# Shaping a nanobody against the toxin YhaV

A phenylalanine is the lone aromatic residue of this site on YhaV, a toxin from Alphaproteobacteria. The site also offers helical leucines, a methionine, charged side chains and loops near both ends of the chain.

Target sequence: MKRKPVPEGLTVNGWTLYAHPLFLEQLEKLTLAVERAREKDPGGYASTANAKLLAALRKLMFEVIPVDPARPEFRQGGTLGPARKHWFRAKFGNGRFRLFFRYSTAAKIIILAWVNDSDTLRTYGAKTDAYAVFKTMLDKGNPPEDWNALLKASQSLAEK

Starting nanobody (VHH): EVQLVESGGGVVQPGGSLRLSCAASGFKLTIHQLYWYRQAAGIERELIASIIILGVIKYVDSVKGRFTISRDNSENTMYLQMNSLRAEDTGLYYCASRSISGSPEERNIRYWGQGTLVTVSS

Backbone model:
Amino acid sequence: MKRKPVPEGLTVNGWTLYAHPLFLEQLEKLTLAVERAREKDPGGYASTANAKLLAALRKLMFEVIPVDPARPEFRQGGTLGPARKHWFRAKFGNGRFRLFFRYSTAAKIIILAWVNDSDTLRTYGAKTDAYAVFKTMLDKGNPPEDWNALLKASQSLAEK
Amino acid sequence: EVQLVESGGGVVQPGGSLRLSCAASGFKLTIHQLYWYRQAAGIERELIASIIILGVIKYVDSVKGRFTISRDNSENTMYLQMNSLRAEDTGLYYCASRSISGSPEERNIRYWGQGTLVTVSS
């Protein structure tokens, strides 16, 4: 990692990582749940569903997506609607979960926005399609559809 | 209120070791990104080690292999183990943190400790 003189987000493989507040809140809840599980069972907590989910998200965020966020396997096509092809997602957990994100090649920025985690399934029902949920969230303006608004609402993961 | 308090600084000979502590109160370390900075006289404060979101650890090249950042969640304390100390490691060492949760304004606030002095001299 190079030391840089100006403030910037976390850089992974040349990409600056940001996270939207929706995703940051999910990470907070998940992190606290895993910490409680570790306190109760230090030797067994790693095999819990929450610990596996957190580990998968860490790998996607820092190892998988930043290699090339434009890869075809991240494209959802027109599933969110024809005007929303700029939203991407990484499938994981045997296809059960999707981490939604956007990127800008010009800015070299990835914004991680939302995942249909276990709390999502409890809130909206186990049969609810992750794309339907995220589409509804976008229709309500959270996360914002406009790139500049989305970036402004998001937090850099960089130290500074 | 959020508070970070460093301790463990002191005078040590070159090649020696010190362990710095950063005790946190008012928040849980597990939901913050955590940092160690150092500042030598007349130089701008330098980030040297971090634990970022999801426990990813990063070091600057000048300390890699010699320093180890860690945390103890049960004690709500972050540590910096400094081995093979050199004269150029002399400086005021700060811990810092930034929340990964809360409002956008809250997440942009960086909290700082007061610093602990490390002197490496013969």

Numbering is sequential along each chain rather than by antibody convention. All structures and effects on binding are computed, not measured. Each step mutates the binder's parent sequence, the best variant so far, which is replaced only when a variant outranks it.

## Step 1: L54E/R107Y

Binder Leu54, in CDR2, lies against target Leu54, Arg58, Met61 and Phe62, while Arg107, in CDR3, meets target Pro21, Leu24 and Gln155. Mutating both is predicted to destabilize the complex. No reliable pose emerges, but a carboxylate would plausibly be costly among such largely nonpolar neighbours.

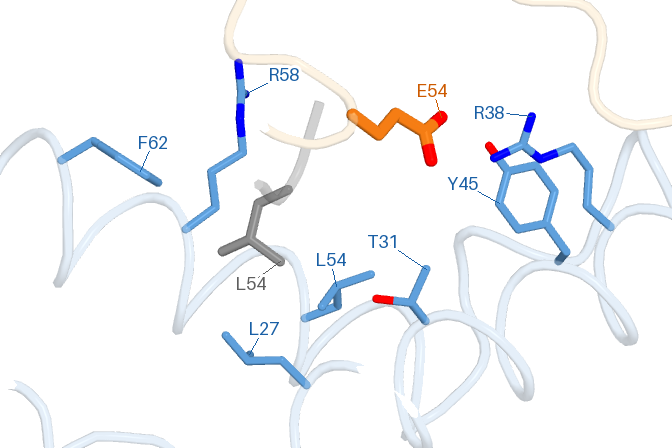
L54E is overlaid on the parent's pose near target Leu54, Arg58 and Phe62, with the old side chain gray, the new one orange and target residues blue. These views use one predicted model apiece and draw its polar contacts as dashes; the text follows the consensus of the predictions, so the two can differ.

## Step 2: I31L/Y35I/L54H

In CDR1, Ile31 touches target Leu32 and Tyr35 touches target Glu159; binder Leu54 occupies the patch around target Met61. The variant scores below the parent sequence and cannot be placed confidently. Histidine may be too polar for that patch, although its effect is not isolated.

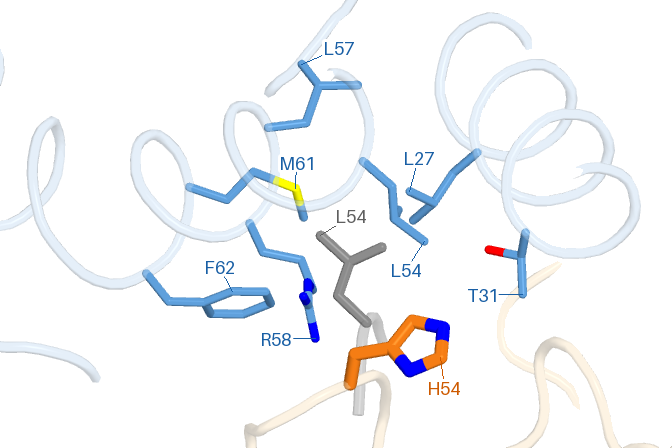
L54H is shown among target Leu27, Leu54, Arg58, Met61 and Phe62.

## Step 3: I52V/V56D

Both CDR2 residues rest on target Phe62, with Ile52 also reaching target Leu10 and Val56 target Arg58. The calculation disfavors the pair. The pose is uncertain, but shortening one side chain and charging the other probably weakens the packing around the aromatic ring.

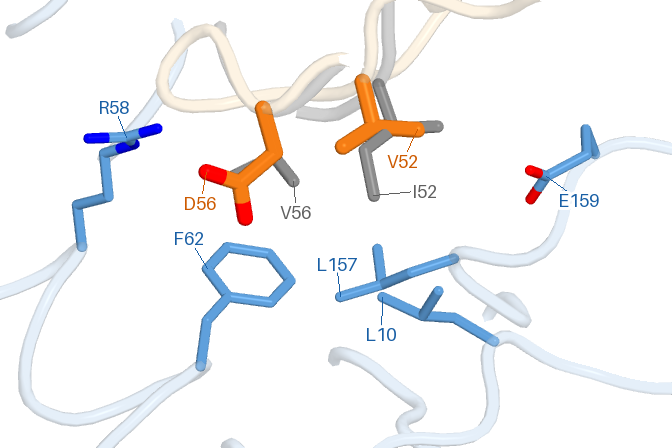
I52V and V56D are overlaid on the parent's pose beside target Leu10, Arg58 and Phe62.

## Step 4: Q33F

Gln33 of CDR1 only grazes target Ser156 and Leu157. Predicted binding is about the same with phenylalanine, and the mutation is not kept. The ring settles against target Leu157, a gain perhaps offset by the loss of binder Arg98's hydrogen bond to the target Ser156 backbone.

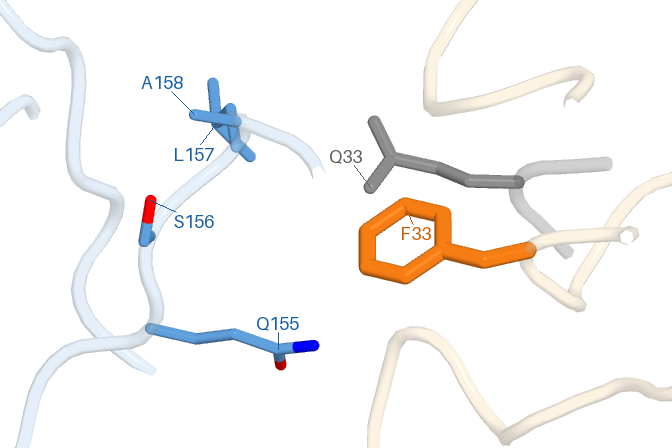
Q33F appears beside target Ser156, Leu157 and Ala158.

## Step 5: S99R

Ser99 of CDR3 hydrogen-bonds through its backbone to target Gln155. Arginine is predicted to stabilize the complex greatly, and S99R enters the parent sequence. The new side chain forms a salt bridge with target Glu28. Binder Ser101 gains contact with target Leu24, while binder Arg98 loses its bond to target Ser156. The likely benefit is charge pairing: arginine is long enough to bring a positive group to the acidic face of the helix.

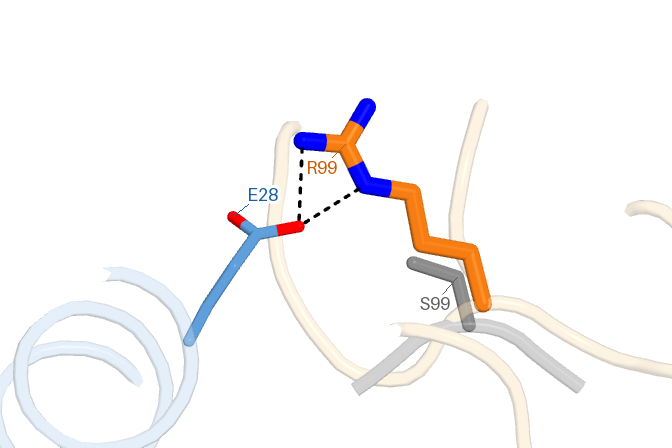
S99R is shown with target Glu28.

## Step 6: Y35V

Binder Tyr35 leans on target Glu159. The valine variant scores about level with the parent sequence, which stands. Valine still touches that glutamate, suggesting that the ring is dispensable, though binder Thr30 loses contact with target Glu35.

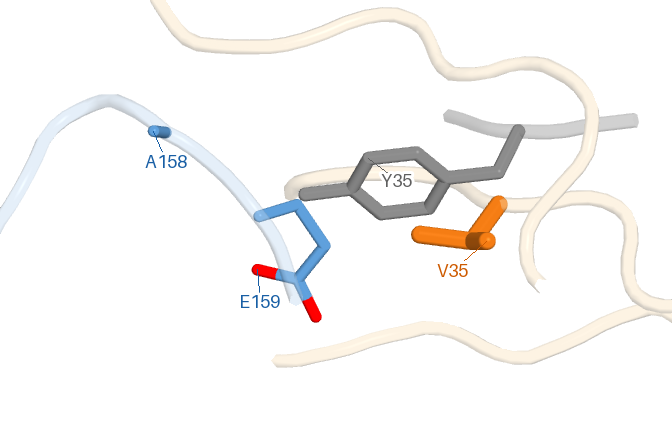
Y35V appears near target Ala158 and Glu159.

## Step 7: Y35N/I52H/R107K

Binder Tyr35 contacts target Glu159, Ile52 now touches target Leu10 and Ala158, and Arg107 meets target Pro21 and hydrogen-bonds to target Gln155. This combination is predicted to bind far worse. Asn35 and His52 retain their contacts, and His52 adds a bond to the target Leu157 backbone, but Lys107 keeps only its packing against target Gln155. Those lost contacts, or a polar ring beside target Leu10, could be responsible.

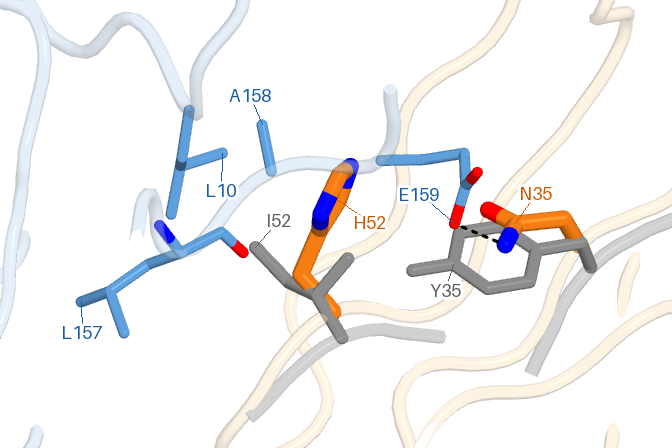
I52H and Y35N are shown with target Leu10, Leu157, Ala158 and Glu159.

## Step 8: Y35R/R98L/I100Q

Binder Tyr35 sits on target Glu159, Arg98 skims the same loop, and Ile100 rests on target Leu24. Together the mutations are disfavored by the calculation. None of the replacements makes firm contact, and binder Arg110 loses a salt bridge to target Glu159. These losses apparently outweigh gains elsewhere, including a bridge from binder Lys28 to target Glu39.

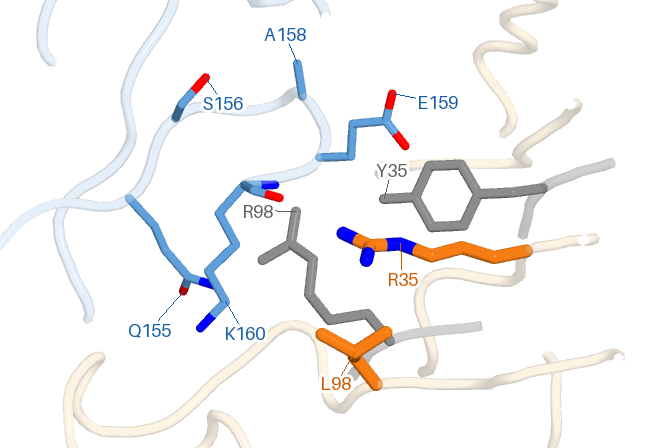
Y35R and R98L appear beside target Gln155, Ser156, Glu159 and Lys160.

## Step 9: K58L/R110Q

Lys58 of CDR2 touches target Leu10, and Arg110 of CDR3 pairs with target Glu159. The calculation finds little difference, so the parent sequence remains. Leu58 preserves the packing, while Gln110 only brushes the glutamate. That salt bridge may be worth little, unless the two mutations compensate for each other.

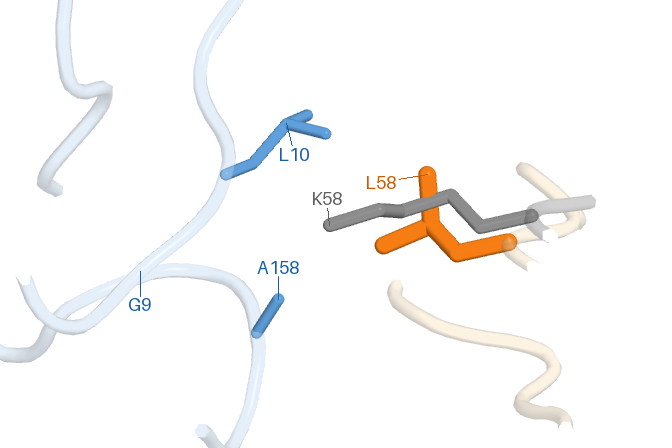
K58L is shown near target Gly9, Leu10 and Ala158.

## Step 10: Q33N

Binder Gln33 now hydrogen-bonds to the backbone of target Leu157. Shortening it leaves predicted binding essentially unchanged, and glutamine stays. Asn33 has no lasting contact, so the bond seems to add little, perhaps because water can satisfy the same groups.

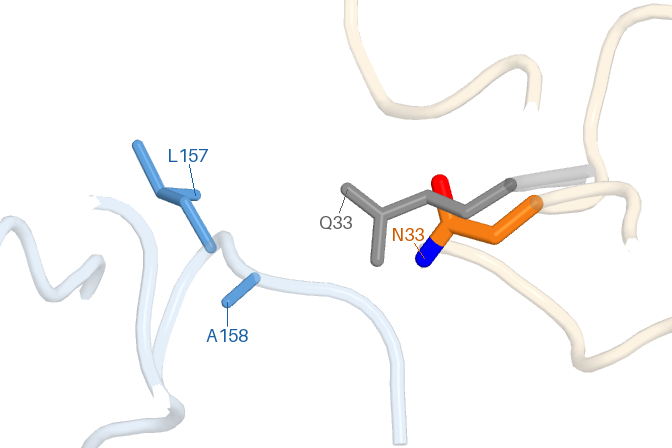
Q33N appears beside target Leu157 and Ala158.

## Step 11: S101H

Ser101 of CDR3 touches target Leu24 and hydrogen-bonds to target Glu28. Histidine scores below it. The ring keeps both neighbours and adds target Glu25, bonding to its backbone, but the hydrogen bond to target Glu28 disappears. A small hydroxyl probably fits better beside this glutamate, even though histidine touches more of the helix.

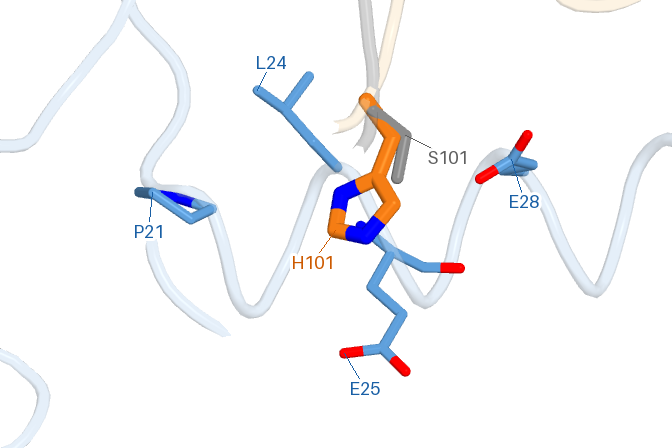
S101H is shown with target Pro21, Leu24, Glu25 and Glu28.

## Step 12: I53R/R98S/I100R

Binder Ile53 contacts target Leu27 and Leu157, Ile100 contacts target Leu24, and Arg98 lies loosely along the target's C-terminal loop. The variant is strongly disfavored by the calculation. Without a dependable pose, one can only suspect that the leucines make poor partners for the new charges.

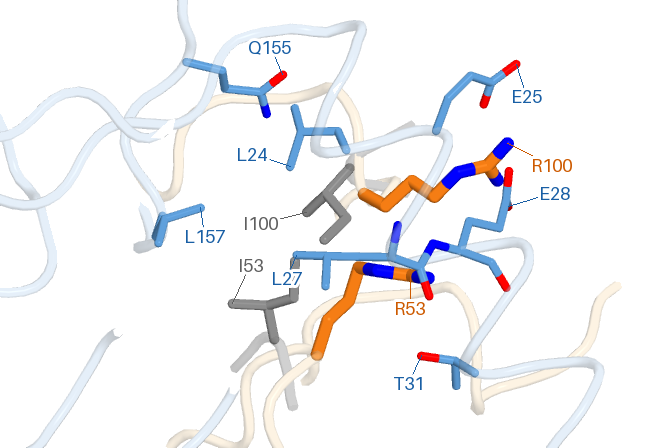
I53R and I100R are overlaid on the parent's pose near target Leu24, Leu27, Glu28 and Leu157.

## Step 13: R98P

Binder Arg98 makes only glancing contact with target Gln155, Ser156 and Glu159. Proline is predicted to destabilize the complex severely, and the pose becomes uncertain. Such light contacts do not explain the result. Proline restricts the backbone and lacks an amide hydrogen, so it may distort the base of CDR3 next to Arg99.

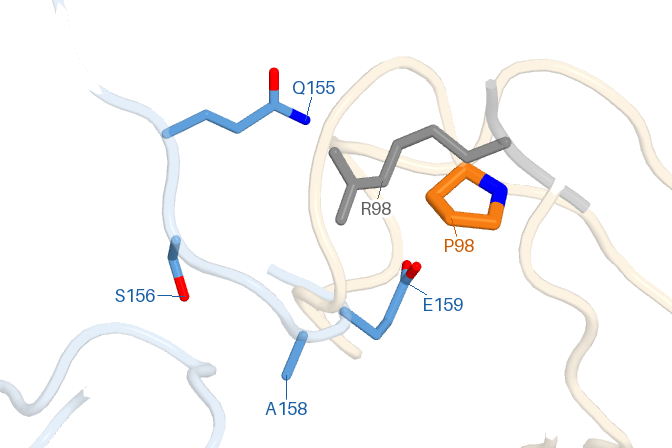
R98P is overlaid on the parent's pose beside target Gln155, Ser156 and Glu159.

## Step 14: I31N

Binder Ile31 lies against target Glu28 and Leu32. With asparagine, the nanobody is predicted to bind much worse. No trustworthy pose results, but since the two side chains are not very different in size, the loss of nonpolar surface is the likely cause.

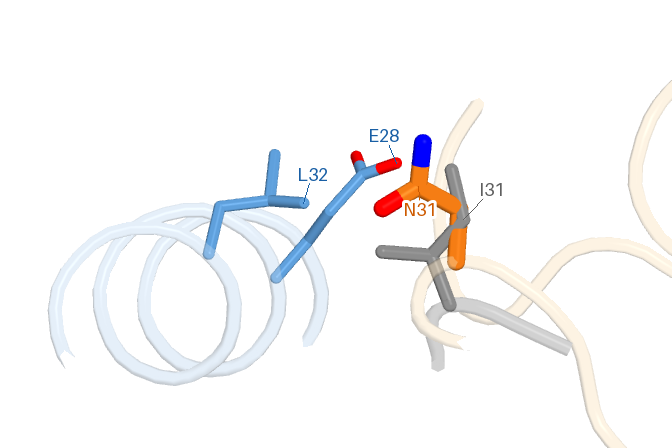
I31N appears with target Glu28 and Leu32.

## Step 15: I31L/L54Q/R110W

Binder Ile31 meets target Glu28 and Leu32, and binder Leu54 nestles among target Leu27, Leu54, Arg58, Met61 and Phe62. Binder Arg110 pairs with target Glu159. The triple mutant scores far below the parent sequence. Its placement is unresolved; an amide in the nonpolar patch is a plausible liability, but either other mutation could contribute.

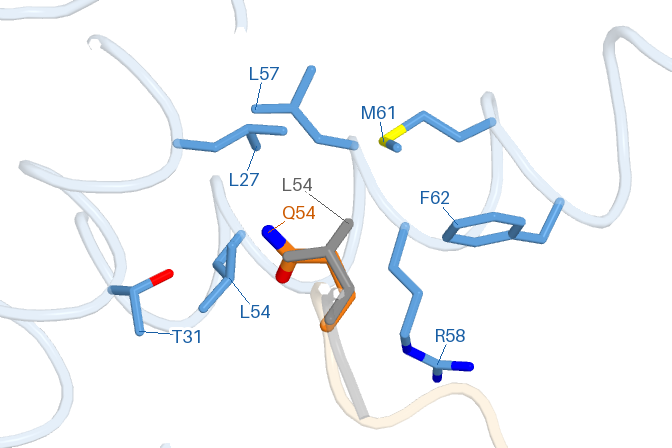
L54Q is shown among target Leu27, Leu54, Arg58, Met61 and Phe62.

## Step 16: T30S/L54R/R99T

On the binder, Thr30 touches target Glu35, Leu54 fills the nonpolar patch, and Arg99 bridges to target Glu28. The calculation heavily disfavors this set and gives no convincing pose. Threonine cannot form the salt bridge and arginine brings charge to the patch, so two anchors are probably disturbed at once.

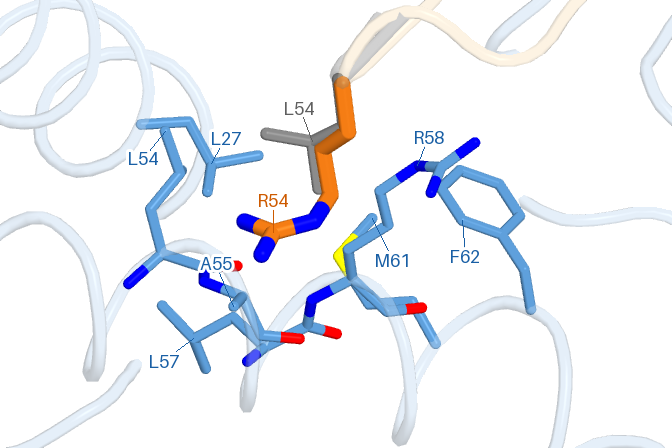
L54R is overlaid on the parent's pose near target Leu27, Leu54, Arg58 and Phe62.

## Step 17: G55D/V56Y

In CDR2, Gly55 scarcely reaches target Arg58, and Val56 rests on target Phe62. The pair is favored by the calculation and joins the parent sequence. Tyr56 spans target Leu10 and Phe62, and Asp55 hydrogen-bonds through its backbone to target Arg58, while binder Thr30 loses its packing on target Glu35. Broader aromatic packing and a negative charge near the arginine may both help, though their shares cannot be separated.

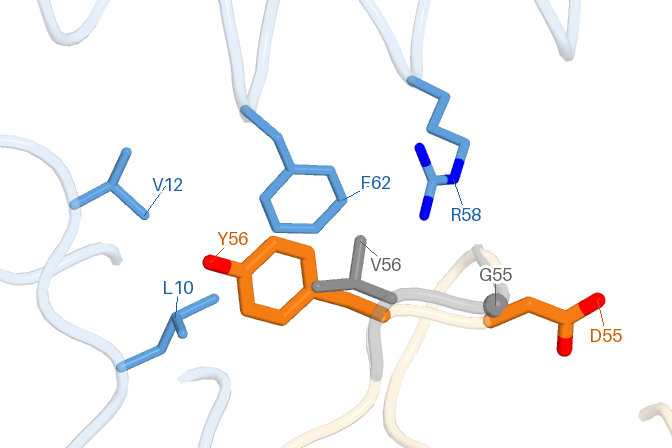
G55D and V56Y appear with target Leu10, Val12, Arg58 and Phe62.

## Step 18: T30V/Y35V/I100L

Binder Thr30 grazes target Thr31, Leu32 and Glu35, Tyr35 now hydrogen-bonds to target Glu159, and Ile100 brushes target Leu24. The variant is predicted to bind better, and all three mutations are kept. Val30 packs against target Thr31, whereas Val35 and Leu100 make only faint contacts. Binder Ile53 shifts from target Leu27 and Leu157 to Phe62, with which binder Leu54 loses contact. The new packing by Val30 may help, but the contacts offer no clear explanation.

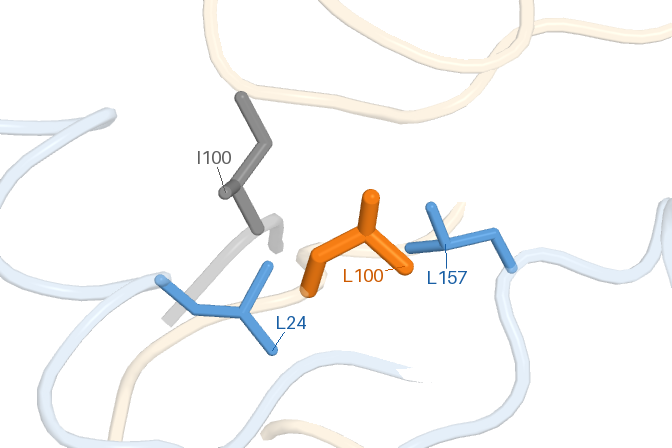
I100L is shown beside target Leu24 and Leu157.

## The resulting nanobody

The best variant is T30V/Y35V/G55D/V56Y/S99R/I100L. It is predicted to bind far better than the starting nanobody, and its interface is modelled with confidence.

Final sequence: EVQLVESGGGVVQPGGSLRLSCAASGFKLVIHQLVWYRQAAGIERELIASIIILDYIKYVDSVKGRFTISRDNSENTMYLQMNSLRAEDTGLYYCASRRLSGSPEERNIRYWGQGTLVTVSS

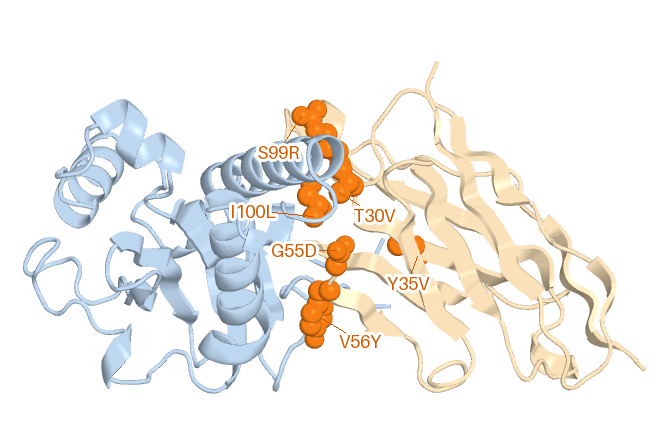
The whole final complex is shown with the target pale blue, the binder pale orange and the side chains that differ from the start as orange spheres.

## What YhaV wants from a binder

The predictions favor a largely nonpolar CDR2. Binder Ile52, Ile53 and Tyr56 together cover target Leu10, Phe62 and Leu157, while binder Leu54 sits among target Leu27, Leu54, Arg58 and Met61. Backbone hydrogen bonds from binder Leu54 and Asp55 engage target Arg58. In CDR1, the calculation prefers hydrophobic Ile31 against the helix bearing target Leu32, with Val30 alongside in the best variant.

The clearest polar preference is for arginine at binder position 99, paired with target Glu28, and a small serine nearby at 101. Contacts with the target's C-terminal loop appear more forgiving: binder position 33 accepts phenylalanine or asparagine, 35 accepts valine, and 110 accepts glutamine in the company of K58L.

The predictions argue against proline at binder position 98, asparagine at 31 and histidine at 101, each tested alone. They also disfavor every variant with a polar or charged residue at 52, 53, 54 or 100, or aspartate at 56, although those always came with other mutations. Overall, they favor keeping the nonpolar surfaces covered and placing charge where an opposite charge can meet it.